# Nanobody variants against a Rhizobiaceae DUF6894 domain-containing protein

The nanobody covered a largely acidic surface of the DUF6894 domain-containing protein from Rhizobiaceae, where a helix, neighbouring strands and loops presented hydrophobic side chains among charged ones. All structures and binding effects were obtained by computation, and none was measured.

Target sequence: MPRYYFQIVERNAVLDDLDGADVASLAEARREAERAIREIAAEHLKIERKLELTSIQIRDEAGDVVASVTYDEAMDDILP

Starting nanobody: QVQLQESGGGLVQPGGSLRLSCAASGDGLIFILMGWYRQAPGHQRELVAVKSYFPGTKYTESVKGRFTISRDNARKMVYLQMNSLKPEDTAVYYCNANRNGGGVSGGEEYDYWGQGTQVTVSS

Computed backbone of the complex, before any changes:
Amino acid sequence: MPRYYFQIVERNAVLDDLDGADVASLAEARREAERAIREIAAEHLKIERKLELTSIQIRDEAGDVVASVTYDEAMDDILP
Amino acid sequence: QVQLQESGGGLVQPGGSLRLSCAASGDGLIFILMGWYRQAPGHQRELVAVKSYFPGTKYTESVKGRFTISRDNARKMVYLQMNSLKPEDTAVYYCNANRNGGGVSGGEEYDYWGQGTQVTVSS
Repeated sequence: MPRYYFQIVERNAVLDDLDGADVASLAEARREAERAIREIAAEHLKIERKLELTSIQIRDEAGDVVASVTYDEAMDDILP
Repeated sequence: QVQLQESGGGLVQPGGSLRLSCAASGDGLIFILMGWYRQAPGHQRELVAVKSYFPGTKYTESVKGRFTISRDNARKMVYLQMNSLKPEDTAVYYCNANRNGGGVSGGEEYDYWGQGTQVTVSS
């Protein structure tokens, strides 16, 4: 099972999950990133705070960025 | 100000079960890792289990198959279900939350600890 590393990119910070996760595929890793963005955005709306997140980057074991999921991409299916 | 509140510790017989809970305060903060460490007298504090905001989990070898970590991101809760408890599991268990995943990103590093809850496994 491939291992992917998730990185939350904020306006003034980067939050790294350096332990990573075993995920069946890059497509599944992208879905996990999309889910995370939606959860984070929903919480910030509920507490009326500005969202700092801009994207989540996904790296493989070689350290290469193999995907970048933006806020807009994660929200695409839920906008009218 | 972030605070971690643990609960669920206690005295239990070998083979028993306990469920630890930890709530993190801090509206709007993302904790990349939340988890549990333990320390027995005369030993170093050791990782027990950690749950990423993402699907990742990590367990120390001695608890695999017996302990299950879970996390509720919306409520900033982390849980440790401890089954098949053994005397060697006796320790103070500490909740930990880390905003930066323990990594080096050149930014600020926020590492928060609870006060600990005693788990005692004894006949």

Residues were numbered sequentially along each chain, without an antibody numbering scheme. Edited residues always belonged to the binder and their contact partners to the target. Each variant was made from, and compared with, the best design so far, called the parent sequence.

## Variant 1

The edits p.Gly28Trp + p.Ile32Leu + p.Pro55Trp + p.Gly101Arg spanned all three CDR loops. Gly28 had formed a backbone hydrogen bond with target His44, Ile32 had rested against Ile8, Leu15 and Asp17, Pro55 had met Glu32, and Gly101 had grazed Asp16 and Leu18. The combination was predicted to be severely damaging. No reliable complex emerged; two bulky tryptophans may have crowded the interface, but no edit was isolated.

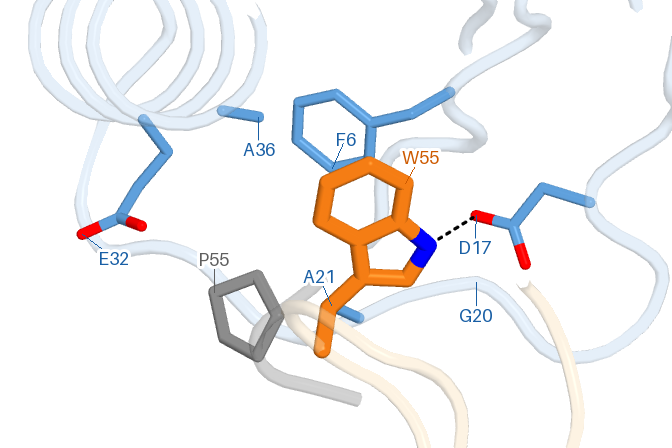
The p.Pro55Trp edit near target Phe6 and Glu32, with the old side chain gray, the new one orange and target residues blue. Only one of the repeated predictions is pictured each time, with dashes for its possible hydrogen bonds; only those that persist from model to model count as bonds in the text.

## Variant 2

Before p.Asp27Asn + p.Tyr53Arg + p.Phe54Gly + p.Asn100Tyr, Asp27 had made a backbone hydrogen bond to target Arg49. Tyr53 had contacted Ala36, Glu39 and Ile40, Phe54 had nestled among Phe6, Ile8, Ala36 and Ile56, and Asn100 had skimmed residues 14–16. Computed binding went down sharply. The binding mode became uncertain, possibly because CDR2 lost both aromatic rings.

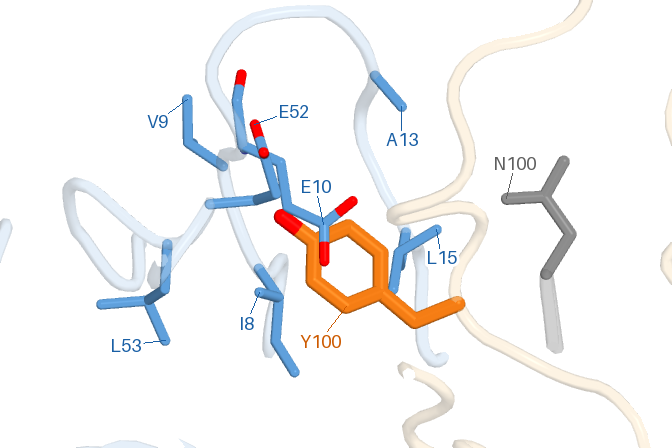
The p.Asn100Tyr edit, superimposed on the parent pose, near target Glu10 and Leu15.

## Variant 3

The edits p.Pro55Ala + p.Asn100Gly + p.Gly102Leu + p.Val104Tyr replaced the CDR2 proline beside target Glu32 and three CDR3 residues with faint or no contacts. Predicted binding was essentially unchanged, and the parent sequence was kept. Leu102 settled against Leu18, perhaps offsetting the looser contact of Ala55, while Gly100 and Tyr104 remained peripheral.

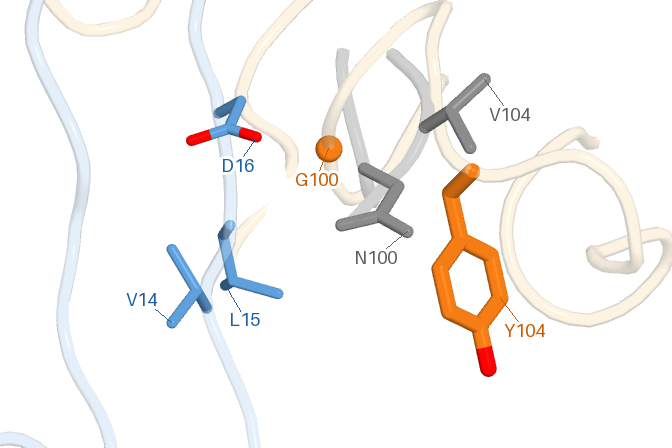
The p.Asn100Gly + p.Val104Tyr edits with target Val14, Leu15 and Asp16.

## Variant 4

In CDR3, p.Gly102Arg replaced a glycine that had only brushed target Leu18. The edit was predicted to be advantageous and entered the parent sequence. Arg102 formed a salt bridge with Asp16 and a backbone hydrogen bond with Val14, while binder Lys58 paired with target Asp19. Positive charge probably suited this aspartate-rich loop.

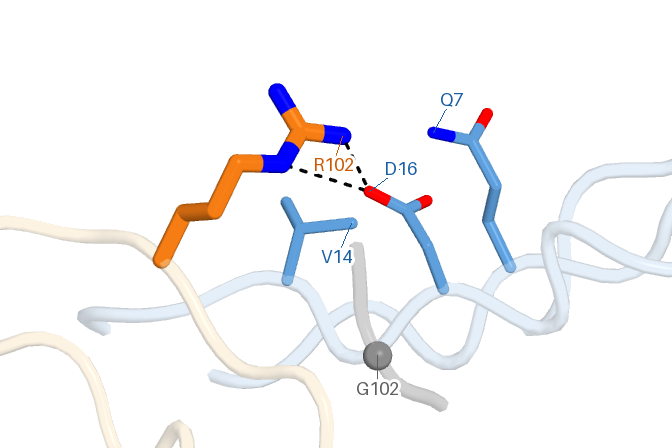
The p.Gly102Arg edit with target Gln7, Val14 and Asp16.

## Variant 5

The CDR2 edit p.Phe54Leu exchanged the ring lodged among target Phe6, Ile8, Ala36 and Ile56. It was expected to reduce affinity greatly. No dependable pose was found, suggesting that leucine filled this hydrophobic site inadequately with the rest of the binder unchanged.

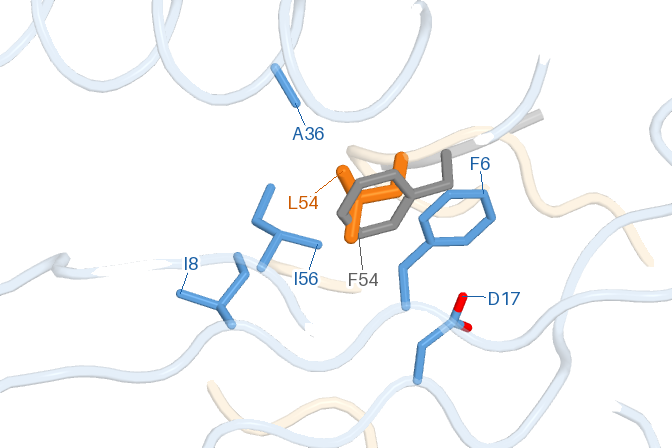
The p.Phe54Leu edit among target Phe6, Ile8, Ala36 and Ile56.

## Variant 6

In CDR1, p.Ile30Gly removed a side chain that had lain against target Ile8, Leu15 and Ile40. Predicted binding was strongly reduced. Gly30 merely grazed Glu43, and binder Gly28 and Ser52 lost their hydrogen bonds. New contacts with target Glu39 apparently could not replace the hydrophobic packing.

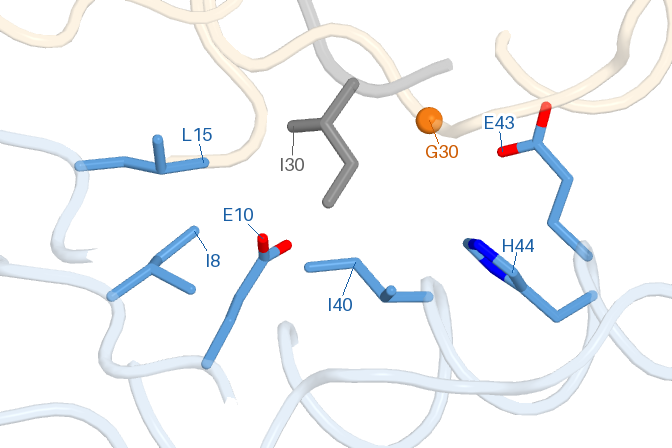
The p.Ile30Gly edit near target Ile8, Leu15 and Ile40.

## Variant 7

The edits p.Ser52Ala + p.Tyr53Lys + p.Arg102Asn + p.Val104Thr affected CDR2 and CDR3. Ser52 had hydrogen-bonded to target Asp17, Tyr53 had leaned on the helix, Arg102 had engaged Val14 and Asp16, and Val104 had made a backbone hydrogen bond with Asn12. Computed binding fell steeply. The binder could not be placed reliably, plausibly because a hydroxyl, a ring and a salt bridge were removed together.

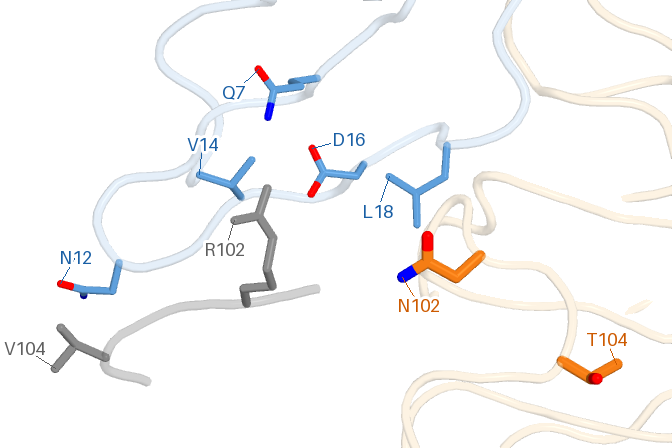
The p.Arg102Asn + p.Val104Thr edits, superimposed on the parent pose, near target Asn12, Val14 and Asp16.

## Variant 8

Before p.Gly28Asn + p.Ile30Phe + p.Leu33Thr + p.Phe54Leu, the Gly28 backbone had bonded to target Glu43 and His44. Ile30 had contacted Ile8, Leu15 and Ile40, Leu33 had skimmed Asp17 and Asp19, and Phe54 had occupied the site around Phe6. Predicted binding was improved, and all four edits were carried forward.

The pose shifted. Phe30 lay along Ile40, Glu43 and His44, the Asn28 backbone bonded to Arg49, Leu54 met Phe6, Ile8 and Asp17, and Thr33 had no steady partner. Binder Pro55 gained contact with target Phe6, although Ser52 lost its hydrogen bond and Arg99 approached target Arg49. The shift may have accommodated Leu54, which had been unfavorable alone, but no single edit could be credited.

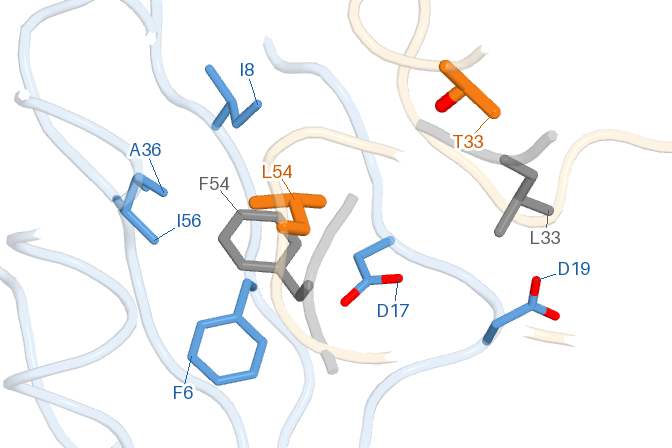
The p.Phe54Leu + p.Leu33Thr edits near target Phe6, Ile8, Asp17 and Asp19.

## Variant 9

The edits p.Ile32Met + p.Pro55Asn + p.Arg99Tyr + p.Val104Tyr came next. Ile32 had touched target Ile8 and Leu15, Pro55 had touched Phe6 and Glu32, Arg99 had sat near Arg49, and Val104 had brushed Leu18. Together they were predicted to be highly damaging. No credible arrangement resulted; disturbed packing at positions 32 and 55 was one possible cause.

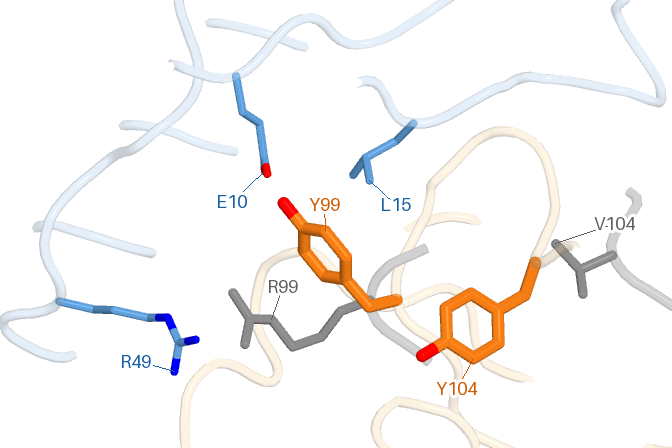
The p.Arg99Tyr + p.Val104Tyr edits, superimposed on the parent pose, with target Glu10, Leu15 and Arg49.

## Variant 10

With p.Tyr53Trp, a larger ring replaced the CDR2 tyrosine resting on target Glu39 and Ile40. Computed binding went down. Trp53 kept both partners and added Glu43, so the contacts did not explain the decline.

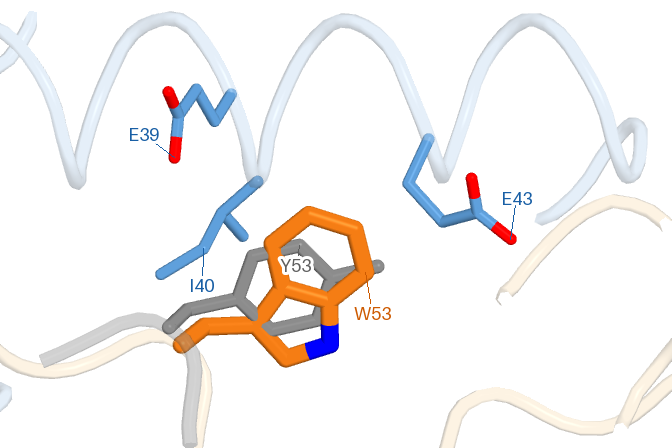
The p.Tyr53Trp edit beside target Glu39, Ile40 and Glu43.

## Variant 11

The edit p.Pro55Ala removed the CDR2 proline lying against target Phe6 and Glu32. A large reduction in affinity was expected. Ala55 only skimmed Gly20 and Ala21, and binder Lys58 lost its salt bridge to target Asp19 and approached the like-charged Arg3. This edit had been tolerated within variant 3, so proline may have mattered more once it also reached Phe6.

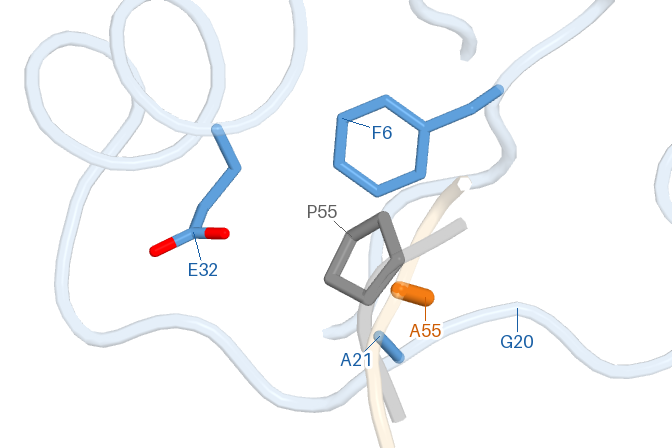
The p.Pro55Ala edit near target Phe6, Gly20, Ala21 and Glu32.

## Variant 12

In CDR3, p.Gly103Tyr put a ring where glycine had lightly touched target Leu18. Predicted binding was reduced. Tyr103 made only glancing contact with Leu18 and Asp19, and may have restricted the loop for little return.

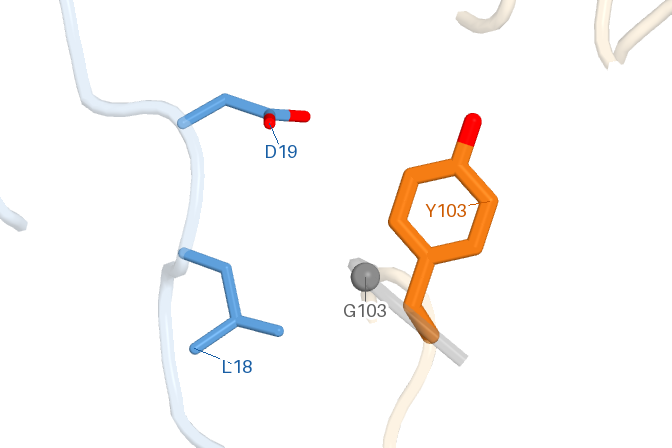
The p.Gly103Tyr edit near target Leu18 and Asp19.

## Variant 13

The CDR1 edit p.Phe30Tyr added a hydroxyl to the ring lying on target Ile40, Glu43 and His44. Computed binding dropped markedly. Tyr30 hydrogen-bonded to Glu10 and contacted Ile40, His44 and Ile47, but no longer Glu43. The new bond perhaps failed to repay the cost of repositioning the ring and desolvating its hydroxyl.

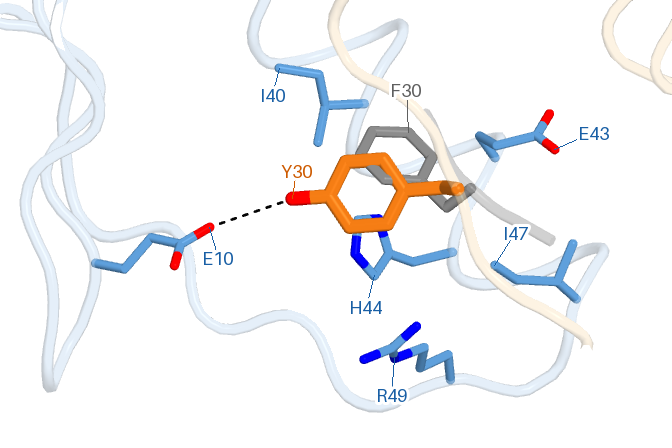
The p.Phe30Tyr edit with target Glu10, Ile40, His44 and Ile47.

## Variant 14

In CDR3, p.Arg99Tyr replaced the arginine close to the like-charged target Arg49. The edit was expected to enhance affinity and joined the parent sequence. Tyr99 hydrogen-bonded to Glu10 and packed against it and Leu15. Binder Asn28 and Phe30 now leaned on target Arg49, and Arg102 gained a backbone bond with target Asp16. The new contacts probably mattered alongside relief of repulsion, since variants 10–12 had also separated the arginines without benefit.

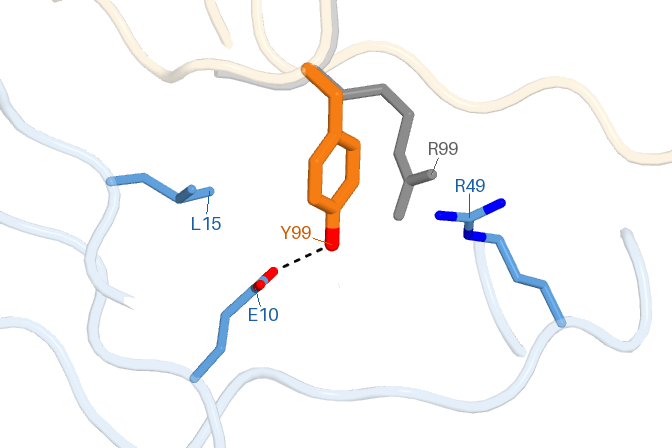
The p.Arg99Tyr edit with target Glu10, Leu15 and Arg49.

## Variant 15

The edit p.Leu54Val shortened the CDR2 side chain touching target Phe6, Ile8 and Asp17. It was predicted to be damaging. Val54 retained only Phe6 and Ile8, and binder Arg102 lost its backbone bond to target Asp16 and its packing against Asp17. Valine was probably too short, despite a new salt bridge from binder Glu108 to target Arg49.

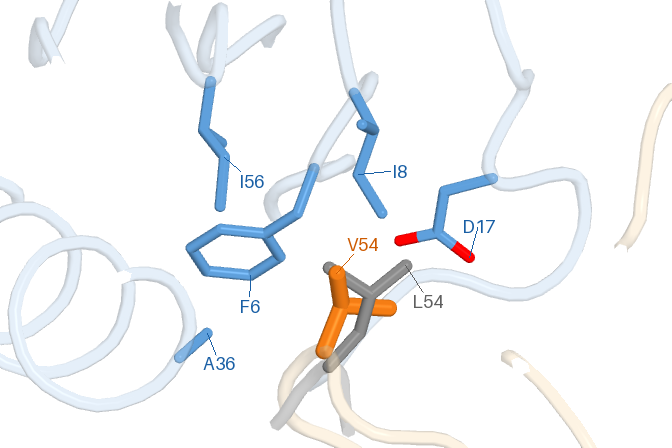
The p.Leu54Val edit near target Phe6, Ile8 and Asp17.

## Variant 16

In CDR1, p.Ile32Val trimmed one carbon from the side chain against target Ile8 and Leu15. Predicted binding was greatly reduced. The binder adopted a different pose in which Val32 had no stable partner, suggesting that the full isoleucine helped set its orientation.

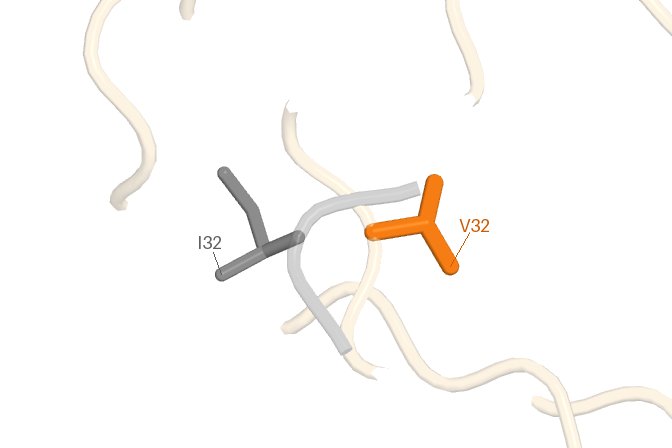
The p.Ile32Val edit, with the parent superimposed on the new pose and no target residue near enough to draw.

## Variant 17

Before p.Phe30Leu + p.Tyr53Trp + p.Gly101Pro + p.Gly103Val, Phe30 had contacted target Ile40, Glu43, His44 and Arg49, and Tyr53 had rested on Glu39 and Ile40. Gly101 had grazed Leu15 and Asp16, and Gly103 had made a backbone bond with Asp16. Computed binding went far down. In a shifted pose, Leu30 kept only Glu43 and His44, and binder Arg102 and Val103 lacked the earlier backbone bonds to target Asp16. These losses probably outweighed new packing by Trp53 on Glu43 and Pro101 on Ala13 and Leu15.

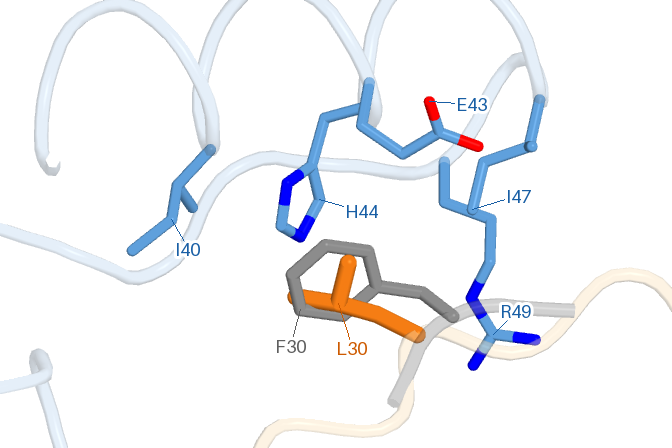
The p.Phe30Leu edit near target Ile40, Glu43, His44 and Arg49.

## Final design and target preferences

Variant 14 was the best overall, with a confidently modelled interface and far better predicted binding than the start. It carried p.Gly28Asn + p.Ile30Phe + p.Leu33Thr + p.Phe54Leu + p.Arg99Tyr + p.Gly102Arg.

Final nanobody: QVQLQESGGGLVQPGGSLRLSCAASGDNLFFITMGWYRQAPGHQRELVAVKSYLPGTKYTESVKGRFTISRDNARKMVYLQMNSLKPEDTAVYYCNANYNGRGVSGGEEYDYWGQGTQVTVSS

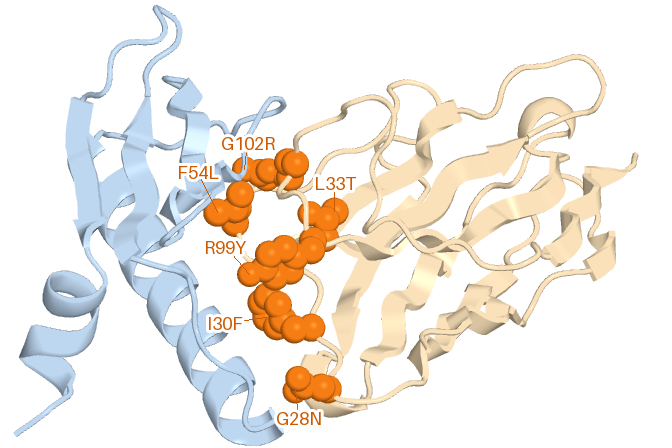
The final complex, with the target pale blue, the binder pale orange and side chains differing from the start as orange spheres.

The predictions favored closely fitted hydrophobic side chains on the binder: Phe30 and Tyr53 along the target helix around Ile40, Ile32 against Ile8 and Leu15, and Leu54 and Pro55 beside Phe6. Leu54 was favored only after accompanying CDR1 edits. Around this core, binder Tyr99 supplied a ring and hydroxyl for target Leu15 and Glu10. Positive charges suited the acidic rim, with binder Arg102, Lys58 and framework Lys76 pairing with target Asp17, Asp19 and Glu43, respectively.

The predictions disfavored smaller side chains at binder positions 30, 32, 54 and 55 in the final pose, as well as tyrosine at 30, tryptophan at 53 and bulk at 103, where glycine made a backbone bond to target Asp16. Positive charge beside target Arg49 was probably also best avoided.